Residue swaps in an antibody Fv modelled against a DUF2188 domain-containing protein

The target, from a DUF2188 domain-containing protein of an unclassified Okeania: MSDPNYIKKQAIRMQSAQHPKAKEDAGWRILSNADEPGLSDDGTLTQKQMQKAESIAREALKDA

The starting antibody Fv: VH: EVQLVQSGAEVKKPGESLKISCKGSGYTSYRLLFGWVRQMPGKGLEWMGIIYLSDSDTRYSPSFQGQVTISADKSITTAYLQWSSLKASDTAMYYCARVVELGGLYLDYWGQGTLVTVSS VL: DIVMTQTPLSSPVTLGQPASISCRSSQSLVSKAGNQYLSWLQQRPGQPPRLLIYKASNRFSGVPDRFSGSGAGTDFTLKISRVEAEDVGVYYCMQSVQYTPTFGGGTKVEIK

The two are predicted to dock like this:
Amino acid sequence: MSDPNYIKKQAIRMQSAQHPKAKEDAGWRILSNADEPGLSDDGTLTQKQMQKAESIAREALKDA
Amino acid sequence: EVQLVQSGAEVKKPGESLKISCKGSGYTSYRLLFGWVRQMPGKGLEWMGIIYLSDSDTRYSPSFQGQVTISADKSITTAYLQWSSLKASDTAMYYCARVVELGGLYLDYWGQGTLVTVSS
Amino acid sequence: DIVMTQTPLSSPVTLGQPASISCRSSQSLVSKAGNQYLSWLQQRPGQPPRLLIYKASNRFSGVPDRFSGSGAGTDFTLKISRVEAEDVGVYYCMQSVQYTPTFGGGTKVEIK
């Protein structure tokens, strides 16, 4: 279901995004790839969803 | 209305390079995704990979990783499929399709296909 | 890879009679969100495929209501309530629960 390498790629994209829409799109792809419920079909995220996407991105970029 | 128009049929020899195209129109979404599907003569459908037009992010089927290159030019809403060295076994019909990514993947609009024939 | 197995391989049908096509997956197609990522495609002779059904049972825009999808988990069915001449072709199921979608081998529907 989820692809850790793809999530890491989108986490890097989110971190470097210069526009709010690009950051949101990277977050949307992270949540979709993690099979998170409740995503809208117009690509927007709630604040809670954006916070969750950011949390997943931080974990994906951590060195253990 | 969404339309996908593919480049014309190709007749090639083994070892030659080739780049075929798929041009989309009627899109209104920031989220433009194209998939490529191979159908060998008389056979079923095979997933090759997907590309996001906005940033050229690509995902390949393992069977096609390293065998083809998927690329895009977002300024003309076009996806590409490319071989550096064709083989006779690459003879097939190649389809592009629009991919909807909403909790899963589904292929809602398809191009007309590009027939690639590779023979000595 | 999730293996998709279709039966029958060929389904000759009298015009106006029902047709039923089975698709079985080697793994559950139910997502974490509860969706069933199974699509049905139709490929008429000499044409590209077209989408009929997505998420197991949702009819795509413009698809006649004689087409219906059902099933859960690993067992899915496409039904055509009354086969018409234009329904001749090959039908494929496709799973997209994985990052690499896979297709069934196809079922040919033909008029006898």

The site spans helical stretches of the target (Y6 to R13 and K21 to N33), its N-terminal residues M1 to D3, and an acidic loop from D35 to T44. Numbering is sequential along each chain, and antibody residues are marked heavy or light, while unmarked residues belong to the target. All structures and changes in binding are computed, not measured. Each variant is built on and compared with the reference, the best design so far.

1. Heavy D57W, in CDR-H2, scores below the starting design. Neither antibody is placed reliably on the target, so contacts cannot explain the difference.

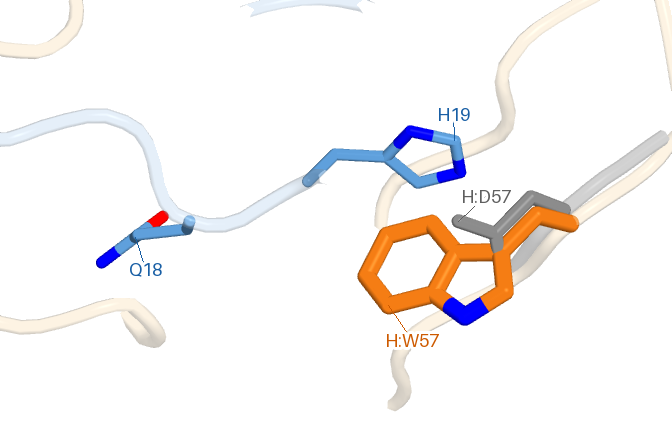
Heavy D57W near target Q18 and H19, with the old binder laid onto the new pose; close-ups show the old side chain in gray, the new in orange and target residues in blue. Here and below, any dashes link polar atoms that lie close in one sampled model; the text goes by what most predictions agree on, which may be fewer bonds.

2. Light V97T, in CDR-L3, is computed to be favorable and becomes the reference. The antibody now takes a defined position, with a backbone-to-backbone hydrogen bond between light T97 and S2. Threonine keeps the branched shape of valine while adding a hydroxyl. Since the bond does not use that hydroxyl, the benefit may be indirect, perhaps through the conformation of the loop.

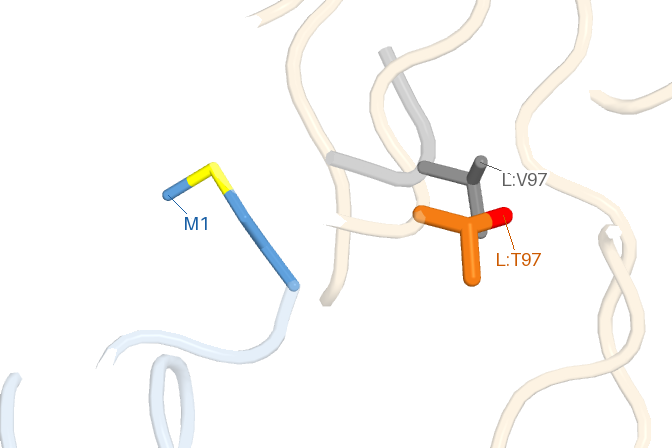
Light V97T beside target M1.

3. Heavy E101D and L102N in CDR-H3, combined with light K32P in CDR-L1 and light T97I in CDR-L3, are predicted to be very harmful. In the reference, heavy E101 rests against W28 and hydrogen-bonds to N33, heavy L102 touches W28 and L39, light K32 forms a salt bridge with E36, and light T97 bonds to S2. The variant has no dependable placement. A shorter acid, less nonpolar surface and a lost charge pair could each contribute, but no swap can be singled out.

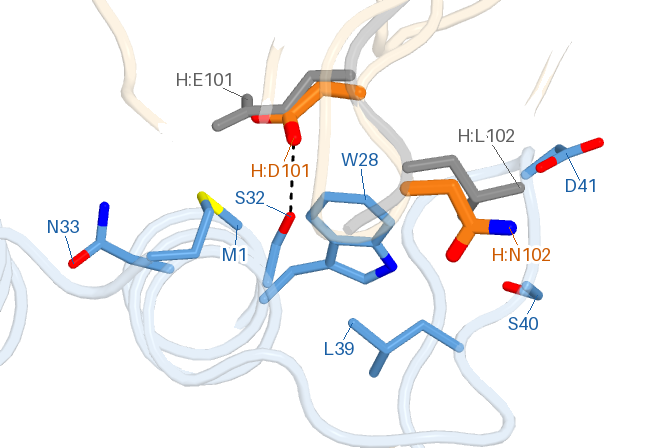
Heavy E101D and L102N with target W28, S32, N33 and L39.

4. Swapping in a phenylalanine in CDR-H2, heavy R59F, is computed to be unfavorable. The arginine pairs with D3, lies against Y6 and hydrogen-bonds to N33, linking the target's N-terminus to a helix. Phenylalanine could offer packing but neither polar interaction, which may be why the binding mode becomes uncertain.

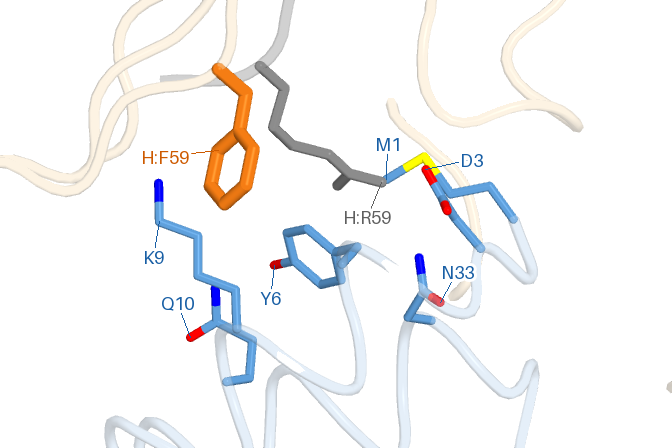
Heavy R59F with target D3, Y6 and N33.

5. Light Y37H, in CDR-L1, scores above the reference and is carried forward. Tyrosine both presses against D35 and hydrogen-bonds to it, whereas the smaller histidine keeps just the bond. Elsewhere, heavy R31 gains a salt bridge with D25, although it also nears the like-charged R29, as heavy D55 does D25. Heavy D57 loses its bond to Q10, and heavy L102 leaves W28. A compact polar ring may suit the space beside D35, but these mixed changes give no clear explanation.

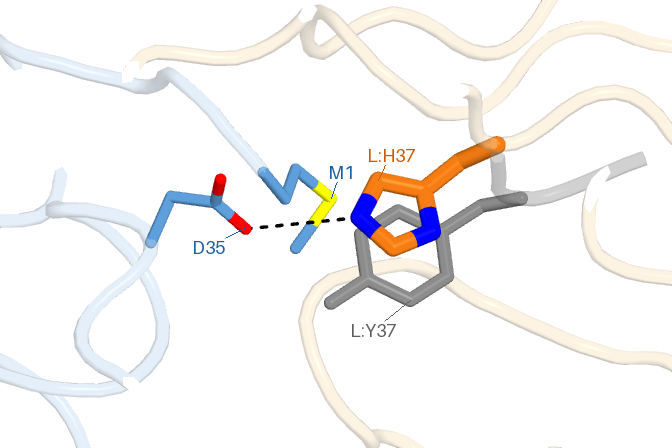
Light Y37H with target M1 and D35.

6. Heavy Y52E, in CDR-H2, is predicted to be strongly harmful. The tyrosine lies against Y6 and R29, and with glutamate no reliable complex forms in the model. Although an acid might in principle pair with R29, the flat packing surface of the ring seems to matter more.

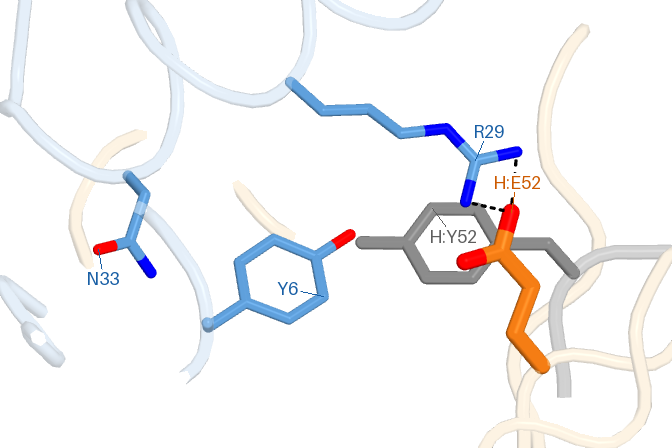
Heavy Y52E with target Y6, R29 and N33.

7. At the same position, heavy Y52W scores far below the reference. The antibody again lacks a settled placement, so aromatic character is not enough. The space by Y6 and R29 probably fits tyrosine more closely than it does the bulkier indole.

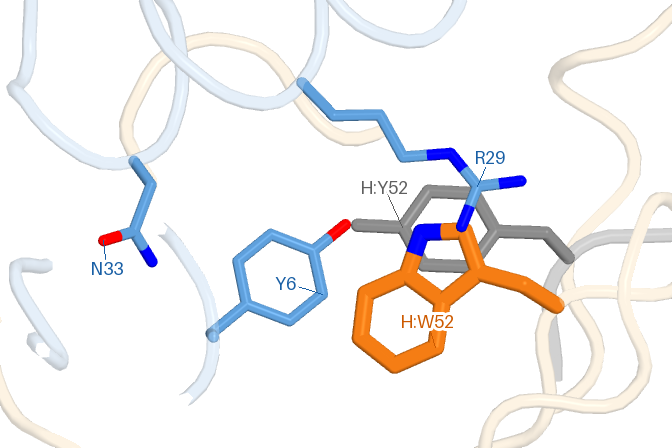
Heavy Y52W with target Y6, R29 and N33.

8. The CDR-L3 swap light Y99M is computed to be highly unfavorable. The tyrosine sits against M1 and D3 while its backbone bonds to that of S2. With methionine the docking becomes uncertain, suggesting that a flexible side chain supports the target's N-terminus less well than a rigid ring.

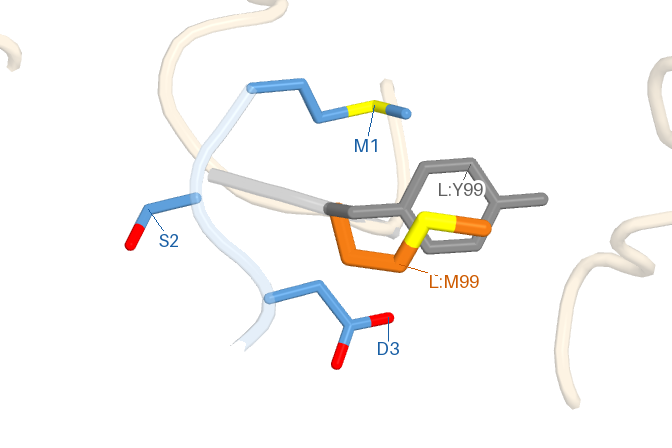
Light Y99M with target M1, S2 and D3.

9. Light S31R, in CDR-L1, scores below the reference. Serine touches D35 and hydrogen-bonds to it. Arginine still touches D35 and reaches S2, but bonds to the backbone of A34 instead, and light A33 loses its own hold on D35. New links from heavy D57 to Q10 and R13 do not compensate. A short hydroxyl appears to serve D35 better than a long cation.

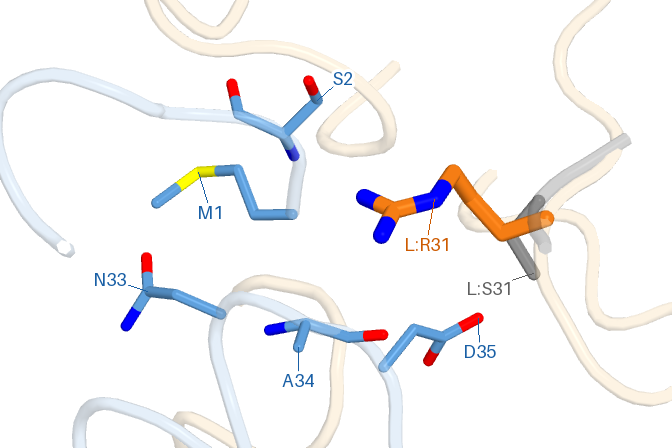
Light S31R with target S2, A34 and D35.

10. Light Y99R is predicted to be very harmful. The ring that lies against M1 and D3 is removed, and the antibody is no longer positioned with confidence. Any attraction to D3 seems insufficient to replace aromatic packing, in agreement with the methionine result.

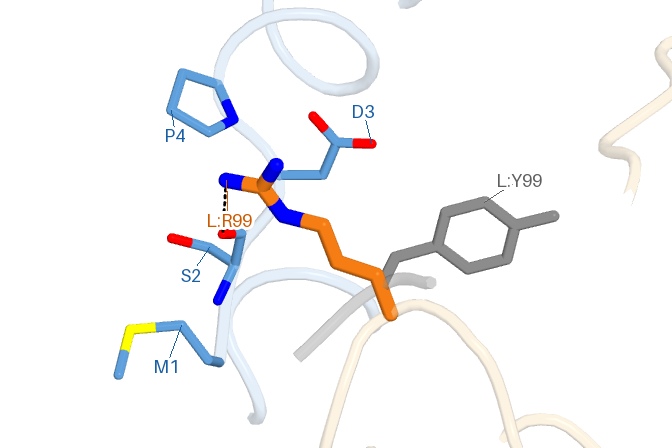
Light Y99R with target M1, S2, D3 and P4.

11. Together, heavy Y30G in CDR-H1, heavy Y52E in CDR-H2, heavy L105I in CDR-H3 and light S96F in CDR-L3 score far below the reference. Beforehand, heavy Y30 has no lasting contact, heavy Y52 meets Y6 and R29, heavy L105 rests on M1, and light S96 only grazes M1. The variant yields no trustworthy complex. Heavy Y52E is strongly unfavorable alone and could account for this, leaving the effects of the other swaps unknown.

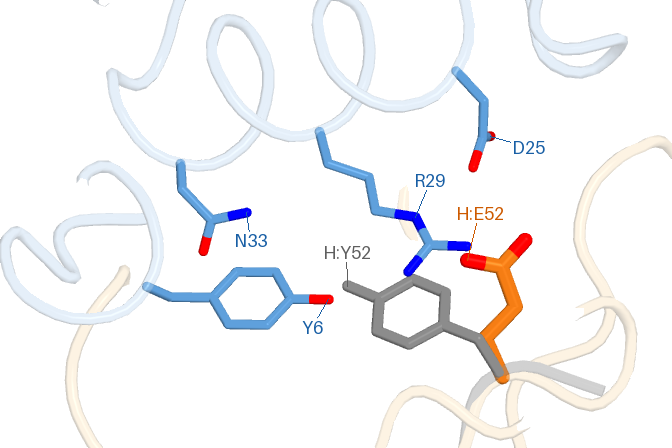
Heavy Y52E with target Y6, D25, R29 and N33, the variant laid onto the earlier design's pose.

12. Heavy G103Y, in CDR-H3, is computed to be unfavorable. The glycine's backbone bond to M1 disappears as the tyrosine reaches E36 and P37 and bonds to the backbone of G38 and L39. Heavy D57 gains links to Q10 and R13, but heavy E101 loses its bonds to S32 and N33, and heavy Y52 leaves Y6. The added bulk seems to gain its contacts by displacing more useful ones.

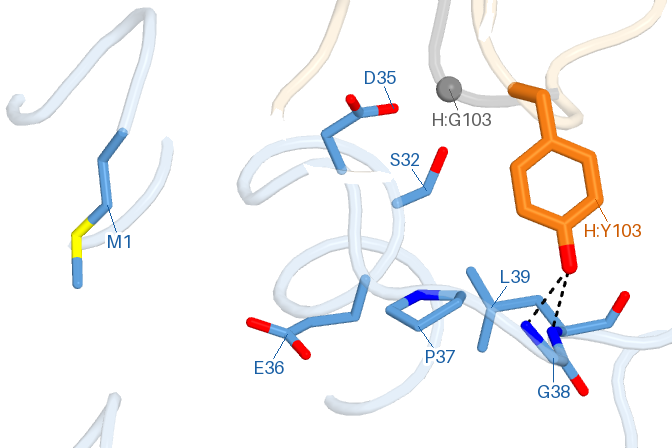
Heavy G103Y with target M1, E36, P37, G38 and L39.

13. Heavy D57W, made on the present reference, is predicted to be severely harmful. Here the aspartate hydrogen-bonds to Y6 and forms salt bridges with K9 and R29. Tryptophan puts a large neutral ring against this basic patch, a likely reason why the complex loses its definition.

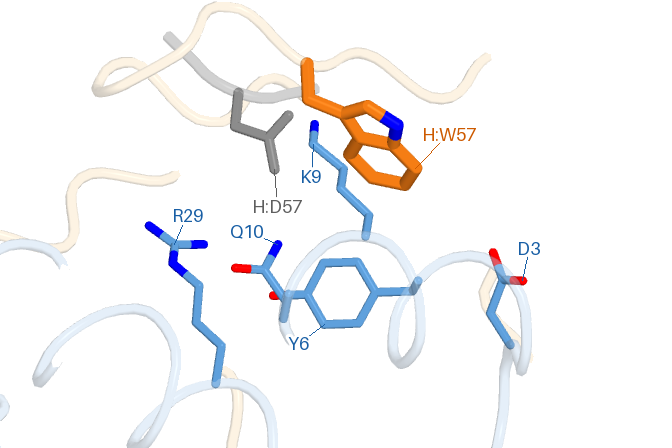
Heavy D57W with target Y6, K9, Q10 and R29.

14. In CDR-H1, heavy R31L scores below the reference. Arginine pairs with D25 and lies along W28, though close to the positive R29. Leucine avoids that repulsion, keeps W28 and touches D41 and G43, while heavy Y30 picks up K21 and D25. The salt bridge is gone, however, as is the backbone bond from light A33 to D35, and these losses apparently outweigh the gains.

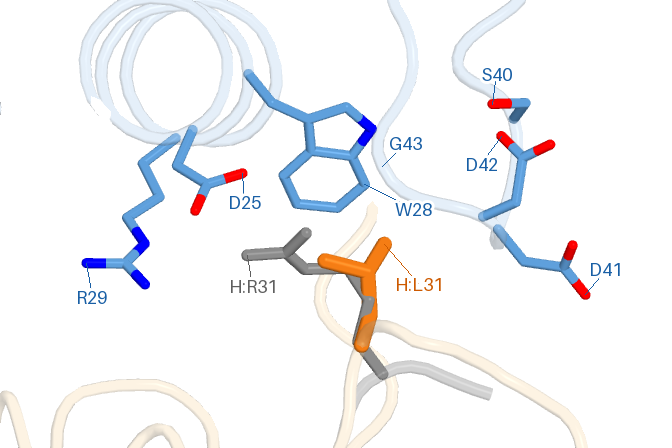
Heavy R31L with target D25, W28, R29, D41 and G43.

15. Together, heavy Y30R in CDR-H1, heavy E101F and D108A in CDR-H3, and light Y99F in CDR-L3 score far above the reference, and all are carried forward. Where the tyrosine has no stable partner, heavy R30 forms salt bridges with E24 and D25, lies against K21 and bonds to its backbone. Heavy F101 gives up the glutamate's bonds to S32 and N33 but extends its packing from W28 and S32 to L39 and D41. Heavy position 108 makes no steady contact either way, and light F99 preserves the tyrosine's contacts with M1, S2 and D3. In addition, heavy R31 bonds to the G43 backbone, heavy W47 meets M1, heavy Y52 shifts from Y6 to W28, and the like-charge approaches at heavy R31 and heavy D55 vanish. Adding a base and removing acids plausibly suits this acidic surface, though no single swap can be credited.

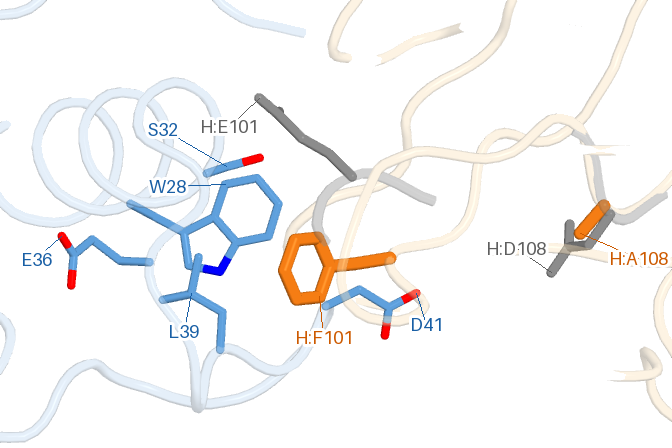
Heavy E101F and D108A with target W28, S32, L39 and D41, the old binder laid onto the new pose.

16. Light S31R, made on the new reference, is computed to be unfavorable. Arginine again touches S2 and D35 but gives up the serine's hydrogen bond to D35, this time bonding to the N33 backbone. Light A33 slips off D35 and heavy W47 off M1, supporting the inference that this position needs a small side chain.

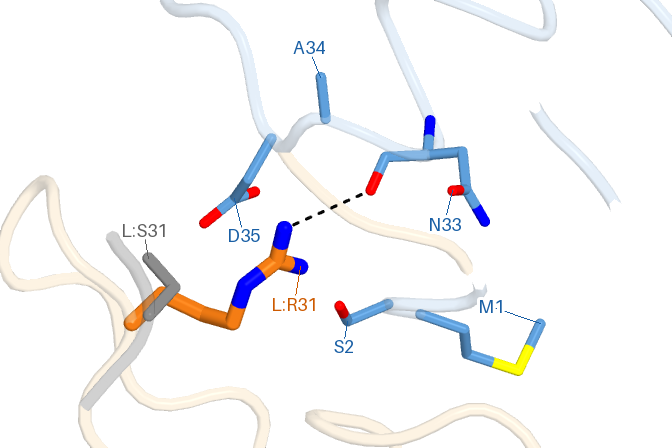
Light S31R with target S2, N33 and D35.

The best design overall is variant 15, which scores far above the start and has a confidently modelled interface. It carries heavy Y30R, E101F and D108A with light Y37H, V97T and Y99F.

Its sequence: VH: EVQLVQSGAEVKKPGESLKISCKGSGYTSRRLLFGWVRQMPGKGLEWMGIIYLSDSDTRYSPSFQGQVTISADKSITTAYLQWSSLKASDTAMYYCARVVFLGGLYLAYWGQGTLVTVSS VL: DIVMTQTPLSSPVTLGQPASISCRSSQSLVSKAGNQHLSWLQQRPGQPPRLLIYKASNRFSGVPDRFSGSGAGTDFTLKISRVEAEDVGVYYCMQSTQFTPTFGGGTKVEIK

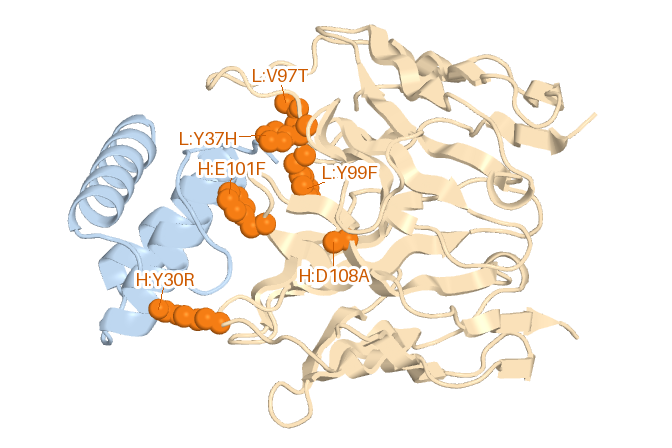
The whole final complex, with the target in pale blue, the binder in pale orange and side chains that differ from the start as orange spheres.

Against this target, the predictions favor matching charge patch by patch. Arginines at heavy 30 and 31 face E24 and D25, and those at heavy 59 and 98 pair with D3 and D41, respectively. Aspartates at heavy 55 and 57 meet the basic patch of K9, R13 and R29. Single aromatic rings supply much of the packing: tyrosine at heavy 52 against W28 and R29, tyrosine or phenylalanine at light 99 against the N-terminus, and phenylalanine at heavy 101 by W28 and L39, the last supported only in combination. Compact polar residues, light S31, N35 and H37, surround D35, while light T97 and F99 hold S2 through their backbones.

The predictions disfavor replacing the charges at heavy 31, 57 or 59 with hydrophobic groups, putting an acid or a larger ring at heavy 52, and removing the ring at light 99. They also favor keeping light 31 and heavy 103 small, since the larger residues tried there make new contacts at the expense of existing hydrogen bonds.